The target is a PIN domain-containing protein from Streptomyces.

Target sequence: MIGGYVLDAGAIRQLVQGRPAMVARVVVSVERIQILLVPTTALAAGLVGGDISPRRRGQADDALAAPVFDFHDLDRPTAPAVLELATMAGVDLATAHAAHLALRRPGRPVLTAHPAEPHKVHPGIETVELP

Starting binder, a nanobody numbered sequentially along its chain: QVQLVESGGGLVRTGGSLRLSCAASGSISGIWWHKWYRQAPGLQREWIATIYLDGTTEYASSVEGRFTGSRENEETVYLYLNNLEPEDTAVYYCEVLMSGTIRTYWGQGTQVTVSS

Modelled complex:
Amino acid sequence: MIGGYVLDAGAIRQLVQGRPAMVARVVVSVERIQILLVPTTALAAGLVGGDISPRRRGQADDALAAPVFDFHDLDRPTAPAVLELATMAGVDLATAHAAHLALRRPGRPVLTAHPAEPHKVHPGIETVELP
Amino acid sequence: QVQLVESGGGLVRTGGSLRLSCAASGSISGIWWHKWYRQAPGLQREWIATIYLDGTTEYASSVEGRFTGSRENEETVYLYLNNLEPEDTAVYYCEVLMSGTIRTYWGQGTQVTVSS
């Protein structure tokens, strides 16, 4: 079984922008039933931006409704562990949340444009780099 | 329902030019790319160009330098066919990837005929 990926905020932003490499990843994941894990902190951080129109935001919401996306909330039991990672590694909350998911799921790389960021949390976190 | 309509085909002499268009209409939930293909009689359908939402374009080597794709808006793209040769004679098809469904849709094609 080919595994899935953990998306960071940058990956979500590229999906909203329709960037070729990210679009290709989503298409392949749908075809091969590779689950894309979305930390909801990364969802929020990826959608924050001054150049995302309400129309583009609505289109992204429609795409993200696909079953290939599996959303993971920063809930009360999870928040302390994610906060500790963010604090100890000096990374933002969305990065720490993505790293938290990846550390608990060996073989699920973080799909990211900035591999150095999850590696600040743990150098053993697998990454797949977006251009 | 999503409808894709290709237009702009026709009969042209060797060395001539045409502009094809592909327009999506209906229940459009966003488009990540348009692709152009062509199929000559008795041959397999051949990919020739991709026009991405972000404006990036890609071309098959057989048409690079002669064909140019451009995006008018999210729903409509053009393919400019320049320096046409008899070997370019084919039905030209448009395919789109709809972001909201993550599915592709095809048009019915437009005929391009290049006479010597």

All structures and changes in binding described here are computed predictions, and none has been confirmed by measurement.

## Mutant 1: Y52W, S99L, T101R

Y52W, S99L and T101R on the binder send predicted binding far below that of the starting design, our first incumbent (the best design so far). Originally, binder Y52 in CDR2 rests against target P20. In CDR3, S99 only grazes target Q59 and A63, and T101 has no stable partner. The mutant cannot be placed reliably on the target, so contacts cannot explain the loss.

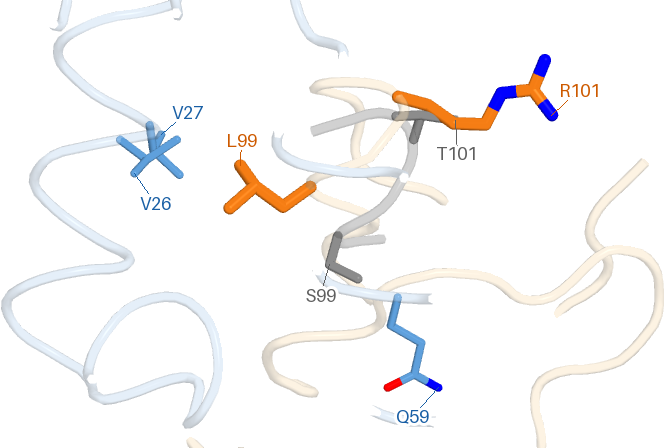
S99L and T101R overlaid on the incumbent's pose near target V26, V27 and Q59, with old side chains gray, new ones orange and target residues blue. Each close-up shows one of several predicted models, with close polar atoms joined by dashes; a bond that most other predictions lack is treated as absent in the text.

## Mutant 2: W32M, Y52W, D54Q

As a result of W32M, Y52W and D54Q, much predicted affinity is lost. In the incumbent, W32 in CDR1 lies on a hydrophobic patch formed by target L15, V23, V26 and A63, while binder D54 makes a salt bridge with target R19. No dependable pose emerges for the mutant. Removing the large ring or the negative charge could each be costly.

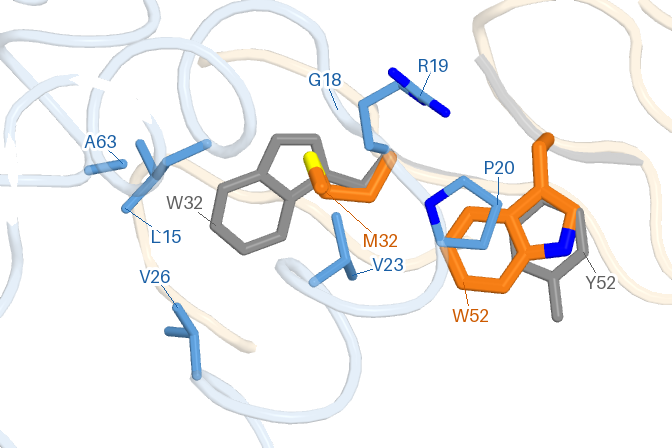
W32M and Y52W overlaid on the incumbent's pose, with target residues including L15, P20, V23 and A63.

## Mutant 3: Y52L, D54V, S99Y

Next come Y52L, D54V and S99Y, and predicted binding worsens sharply. The binder gives up the ring beside target P20 and the charge facing target R19, and adds bulk near target Q59. Its placement is again uncertain, and the starting design stays.

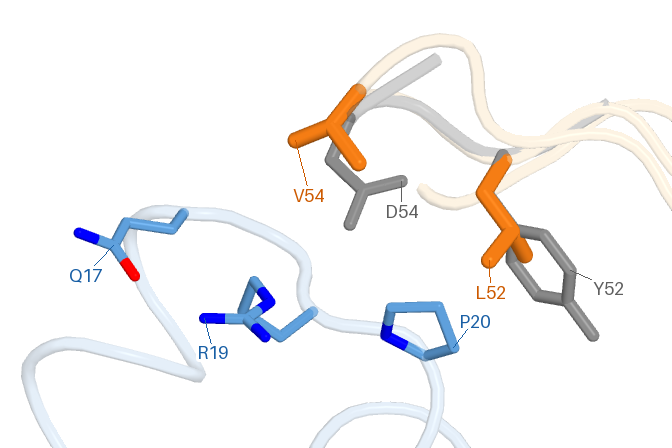
D54V and Y52L overlaid on the incumbent's pose beside target Q17, R19 and P20.

## Mutant 4: Y52W, D54E, S99V

With Y52W, D54E and S99V, the binder's predicted affinity rises. The larger ring of W52 reaches target V23 as well as P20. Binder E54 keeps the salt bridge and also lays its longer side chain against target R19, while V99 packs against target Q59, which serine only brushed. Binder W32 gains a hydrogen bond to the backbone of target L15.

Fuller packing with the charge preserved is a plausible reason, although no single mutation can take the credit. Y52W, present in two earlier losses, is evidently acceptable in this company. All three mutations are carried forward.

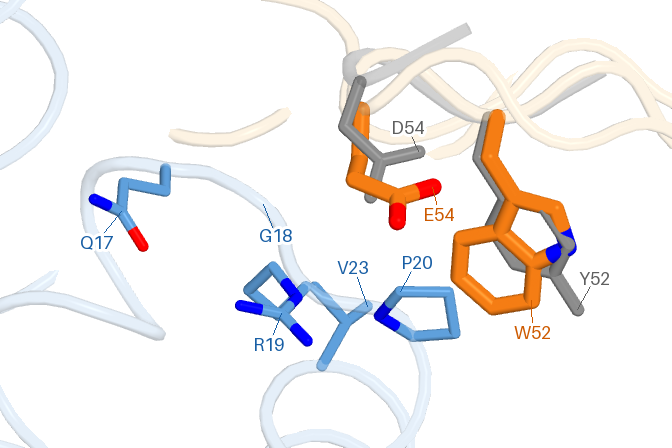
D54E and Y52W with target Q17, G18, R19, P20 and V23.

## Mutant 5: W32I, V99Y, I102M

The affinity of the W32I, V99Y, I102M mutant is estimated to be far lower than the incumbent's. All three positions carry contacts: binder W32 with target L15, V23 and V26, V99 with target Q59, and I102 with target V26, V30 and A63. With no trustworthy pose, we can only suspect that the new shapes fit this surface poorly.

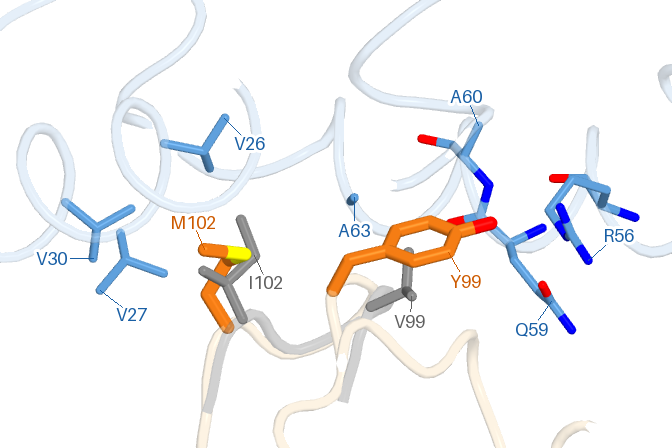
I102M and V99Y overlaid on the incumbent's pose, with target residues including V26, V30, Q59 and A63.

## Mutant 6: I102W

I102W in the binder's CDR3 moves predicted binding up. Tryptophan keeps isoleucine's contacts with target V26, V30 and A63, extends to L15, V23 and V27, and hydrogen-bonds to the A63 backbone. The indole probably suits this site because it offers both a broad nonpolar face and an NH donor.

The surroundings adjust too. Binder S29 gains a backbone hydrogen bond to target Q59, plus packing and a hydrogen bond with target D62. Binder W32 loses its hydrogen bond, and framework E74 and E75 lose salt bridges to target R56 and R55, respectively. The balance is favorable, and W102 joins the incumbent.

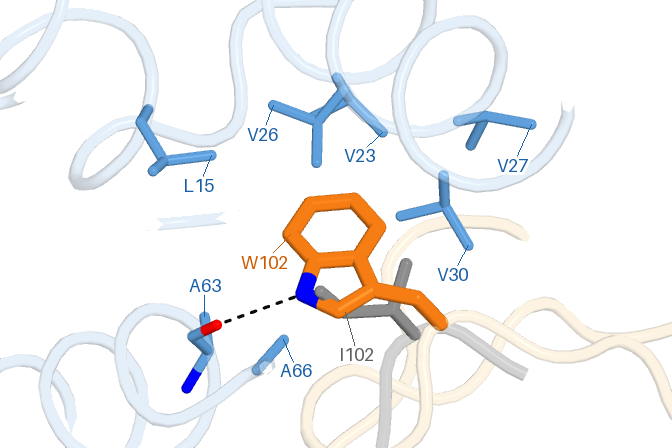
I102W among target L15, V23, V26, V27, V30, A63 and A66.

## Mutant 7: L97V

As a result of L97V, predicted affinity is essentially neither gained nor lost. The shorter CDR3 side chain scarcely reaches target V27, which leucine packed against. Binder W33 now meets target V23 and V27, and W102 meets target F69, perhaps compensating. Meanwhile, binder W32 and E54 lose packing with target L15 and R19, respectively. The incumbent keeps L97.

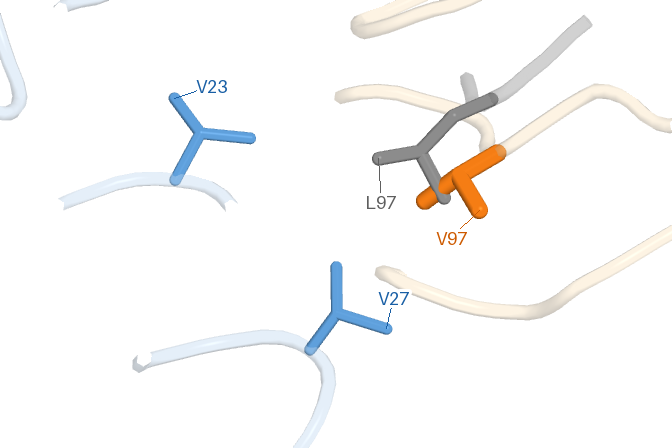
L97V beside target V23 and V27.

## Mutant 8: W52K, L53Q, W102F

Here the mutations are W52K, L53Q and W102F, and modelled binding worsens greatly. Binder K52 loses tryptophan's hold on target P20 and V23. F102 still covers much of the hydrophobic patch and adds target A66 and F69, but it misses V30 and cannot hydrogen-bond to A63. Binder S29 loses its bond to target Q59, and E54 its packing with target G18 and R19.

Binder Q53 does form hydrogen bonds to target R56 and Q59, where leucine made little contact, but these apparently cannot repay the losses.

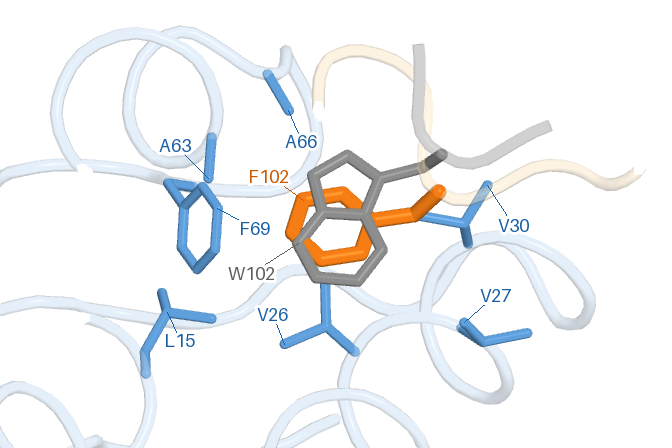
W102F among target L15, V26, V27, V30, A63, A66 and F69.

## Mutant 9: W32D, V99L, G100R

With W32D, V99L and G100R, predicted affinity falls steeply. In the incumbent, W32 covers target L15, G18, V23 and A63, V99 sits against target Q59 and A63, and G100 skims target D62. The mutant has no reliable pose. Burying aspartate against a nonpolar surface is generally expensive, making W32D a reasonable but unproven suspect.

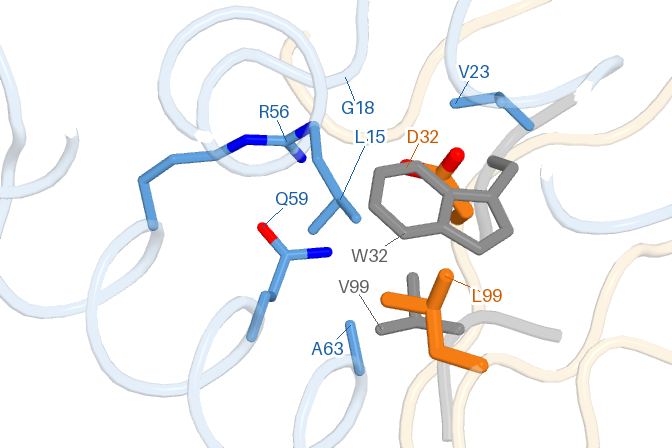
W32D and V99L with target L15, G18, V23, R56, Q59 and A63.

## Mutant 10: G30W

The G30W mutant's affinity is estimated to be far below the incumbent's. Tryptophan packs against target R55 and Q59, which glycine hardly reached, but its CDR1 neighbor S29 loses its contacts with target Q59 and D62. Glycine may give the loop the room or backbone shape needed to position S29. A residue with little contact is not necessarily a vacancy to fill.

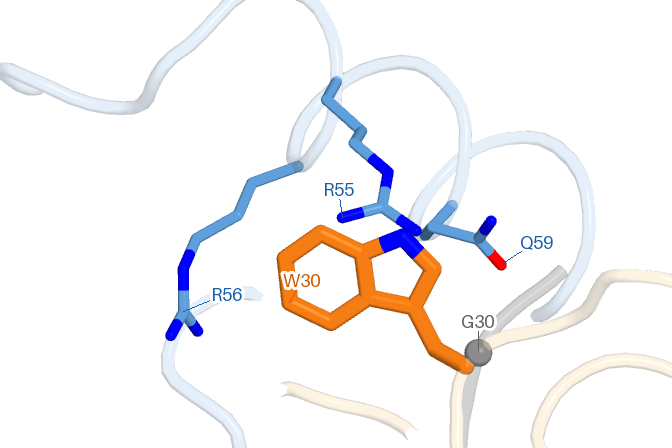
G30W beside target R55, R56 and Q59.

## Mutant 11: S29V

S29V on the binder brings predicted binding down relative to the incumbent. Valine preserves the backbone hydrogen bond to target Q59 and the packing with target D62, but has no hydroxyl to bond with D62. A small polar residue probably sits more comfortably beside that carboxylate than a branched nonpolar one, so the missing bond need not be the whole explanation.

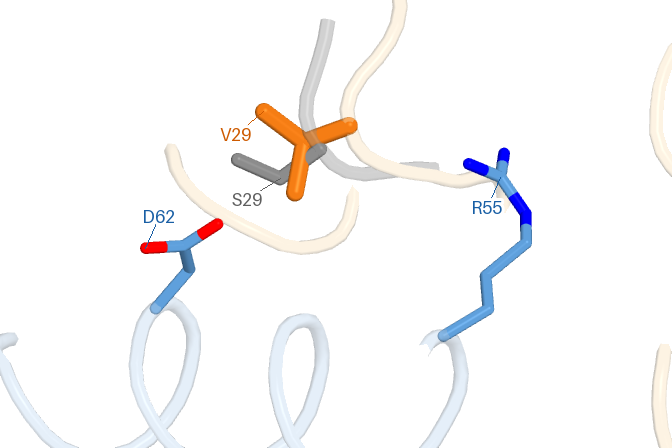
S29V beside target R55 and D62.

## Mutant 12: W52R, L53S, L97R

As a result of W52R, L53S and L97R, a great deal of predicted affinity is lost, and no convincing pose remains. Arginines replace the binder residues that covered target P20, V23 and V27, while L53 had only brushed target R56. Charged groups are probably a poor match for those nonpolar partners.

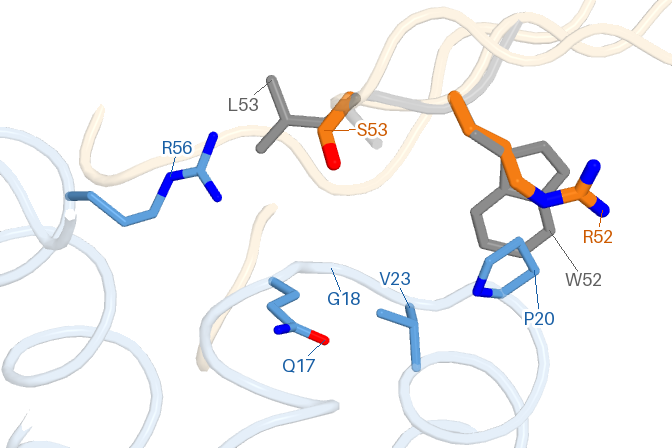
W52R and L53S overlaid on the incumbent's pose near target Q17, G18, P20, V23 and R56.

## Mutant 13: S29H, T56D, V99A

For S29H, T56D and V99A, the prediction is that binding worsens markedly. Binder H29 hydrogen-bonds to target D62 but loses the packing there and the backbone bond to target Q59. A99 still touches Q59 but falls short of target A63, and D56 loses threonine's faint contact with target P20. Binder E54 also leaves P20, and E74 loses its bond to Q59. The damage is too scattered to assign to one mutation.

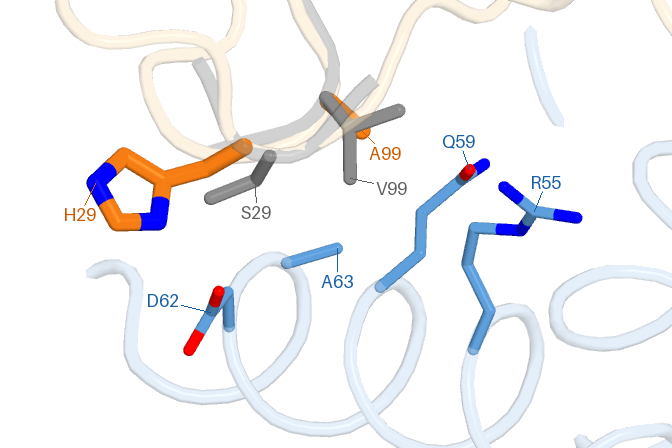
S29H and V99A with target R55, Q59, D62 and A63.

## Mutant 14: V99L, G100S, W102I

With V99L, G100S and W102I, expected affinity falls a long way, and the binder's position becomes uncertain. Restoring isoleucine presumably surrenders tryptophan's broad packing and its bond to target A63. Yet earlier incumbents dock with I102, so the added bulk at binder positions 99 and 100, near target Q59 and D62, may contribute.

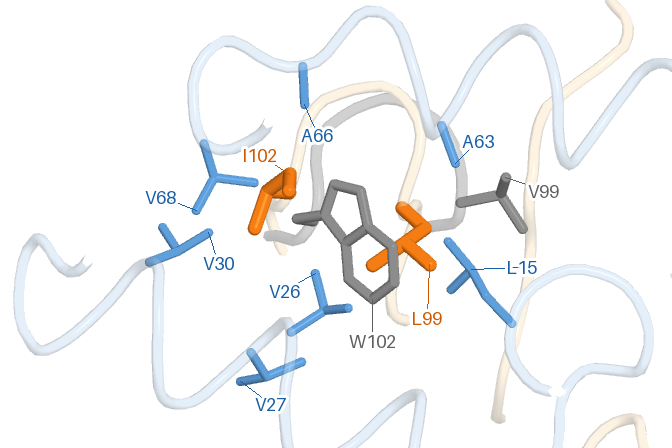
W102I and V99L overlaid on the incumbent's pose, with target residues including L15, V26, V30 and A63.

## Mutant 15: I28P, G30S, L97V

The affinity of the I28P, G30S, L97V mutant is estimated to be much lower than the incumbent's. Binder S30 gains packing and a hydrogen bond with target Q59, but S29 lets go of target Q59 and D62, and P28 loses a marginal contact with target R55. Binder V97 still meets target V27. Since L97V alone is about neutral, suspicion falls on the CDR1 mutations, whose effect on S29 echoes G30W.

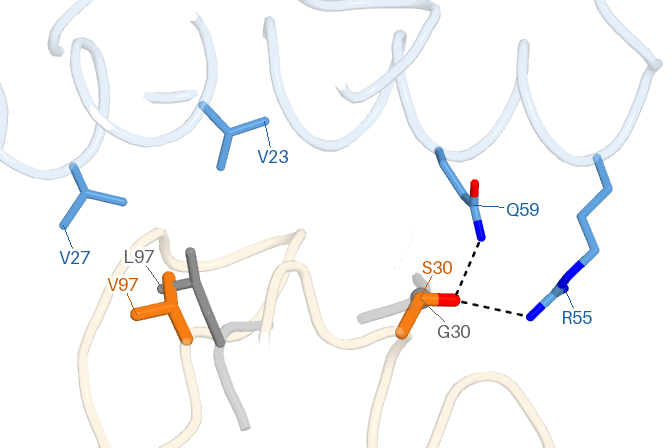
G30S and L97V with target V23, V27, R55 and Q59.

## Mutant 16: W33F, T57I, M98E

W33F, T57I and M98E on the binder lift predicted binding above the incumbent's. These positions, one in each CDR, make no steady contact with the target before or after. Elsewhere, binder S29 loses its hydrogen bond to target D62, and E74 its packing with target R55. The contacts do not explain the gain. All three mutations are kept.

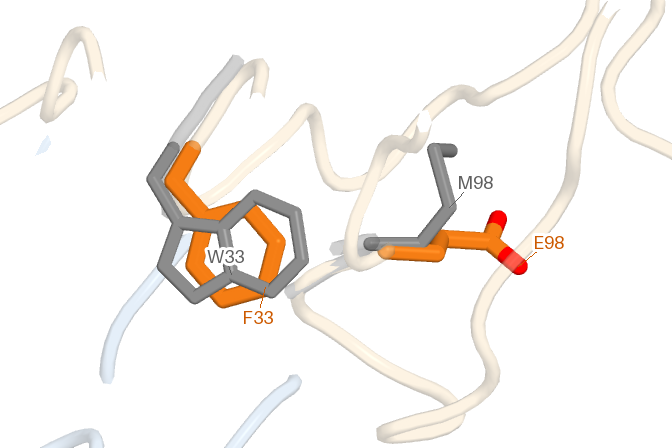
W33F and M98E, with no target residue close enough to be drawn.

## The resulting design

Mutant 16 is the best design overall and is predicted to bind far better than the start, with a confidently modelled interface. It carries W33F, Y52W, D54E, T57I, M98E, S99V and I102W.

Final sequence: QVQLVESGGGLVRTGGSLRLSCAASGSISGIWFHKWYRQAPGLQREWIATIWLEGTIEYASSVEGRFTGSRENEETVYLYLNNLEPEDTAVYYCEVLEVGTWRTYWGQGTQVTVSS

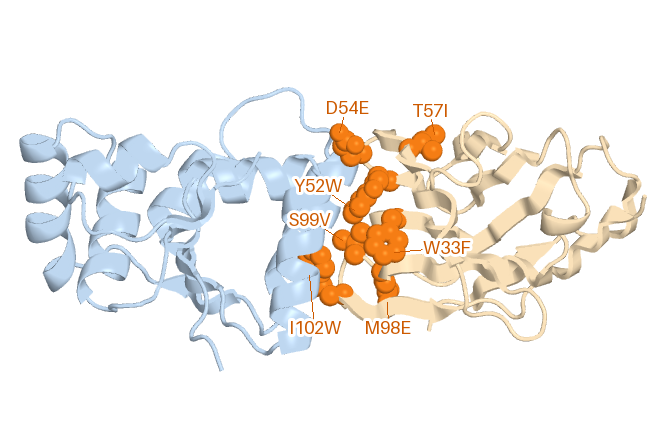
The final complex, with the target pale blue, the binder pale orange and side chains that differ from the start as orange spheres.

## What this target wants

The predictions favor broad aromatic cover of the hydrophobic surface around target L15, V23, V26, V27, V30 and A63. Tryptophan at binder position 102 has the clearest support, because its benefit appears in isolation. Binder W32 shares that surface, and W52 extends the cover to target P20. Leucine or valine serves at binder position 97, and an acidic residue at 54 suits the neighborhood of target R19.

Near target Q59 and D62, the predictions favor small binder residues: serine at 29, glycine at 30 and valine at 99. Mutants that lose the S29 backbone bond to Q59 consistently fare much worse, whereas its bond to D62 can be spared. Framework E74 supports this polar edge by pairing with target R55 and Q59.

The predictions argue against enlarging binder G30 or replacing S29. Less certainly, since the evidence comes from combined mutations, they disfavor removing the rings at binder positions 32 and 52, placing charge at 32, 52 or 97, and putting leucine or tyrosine at 99.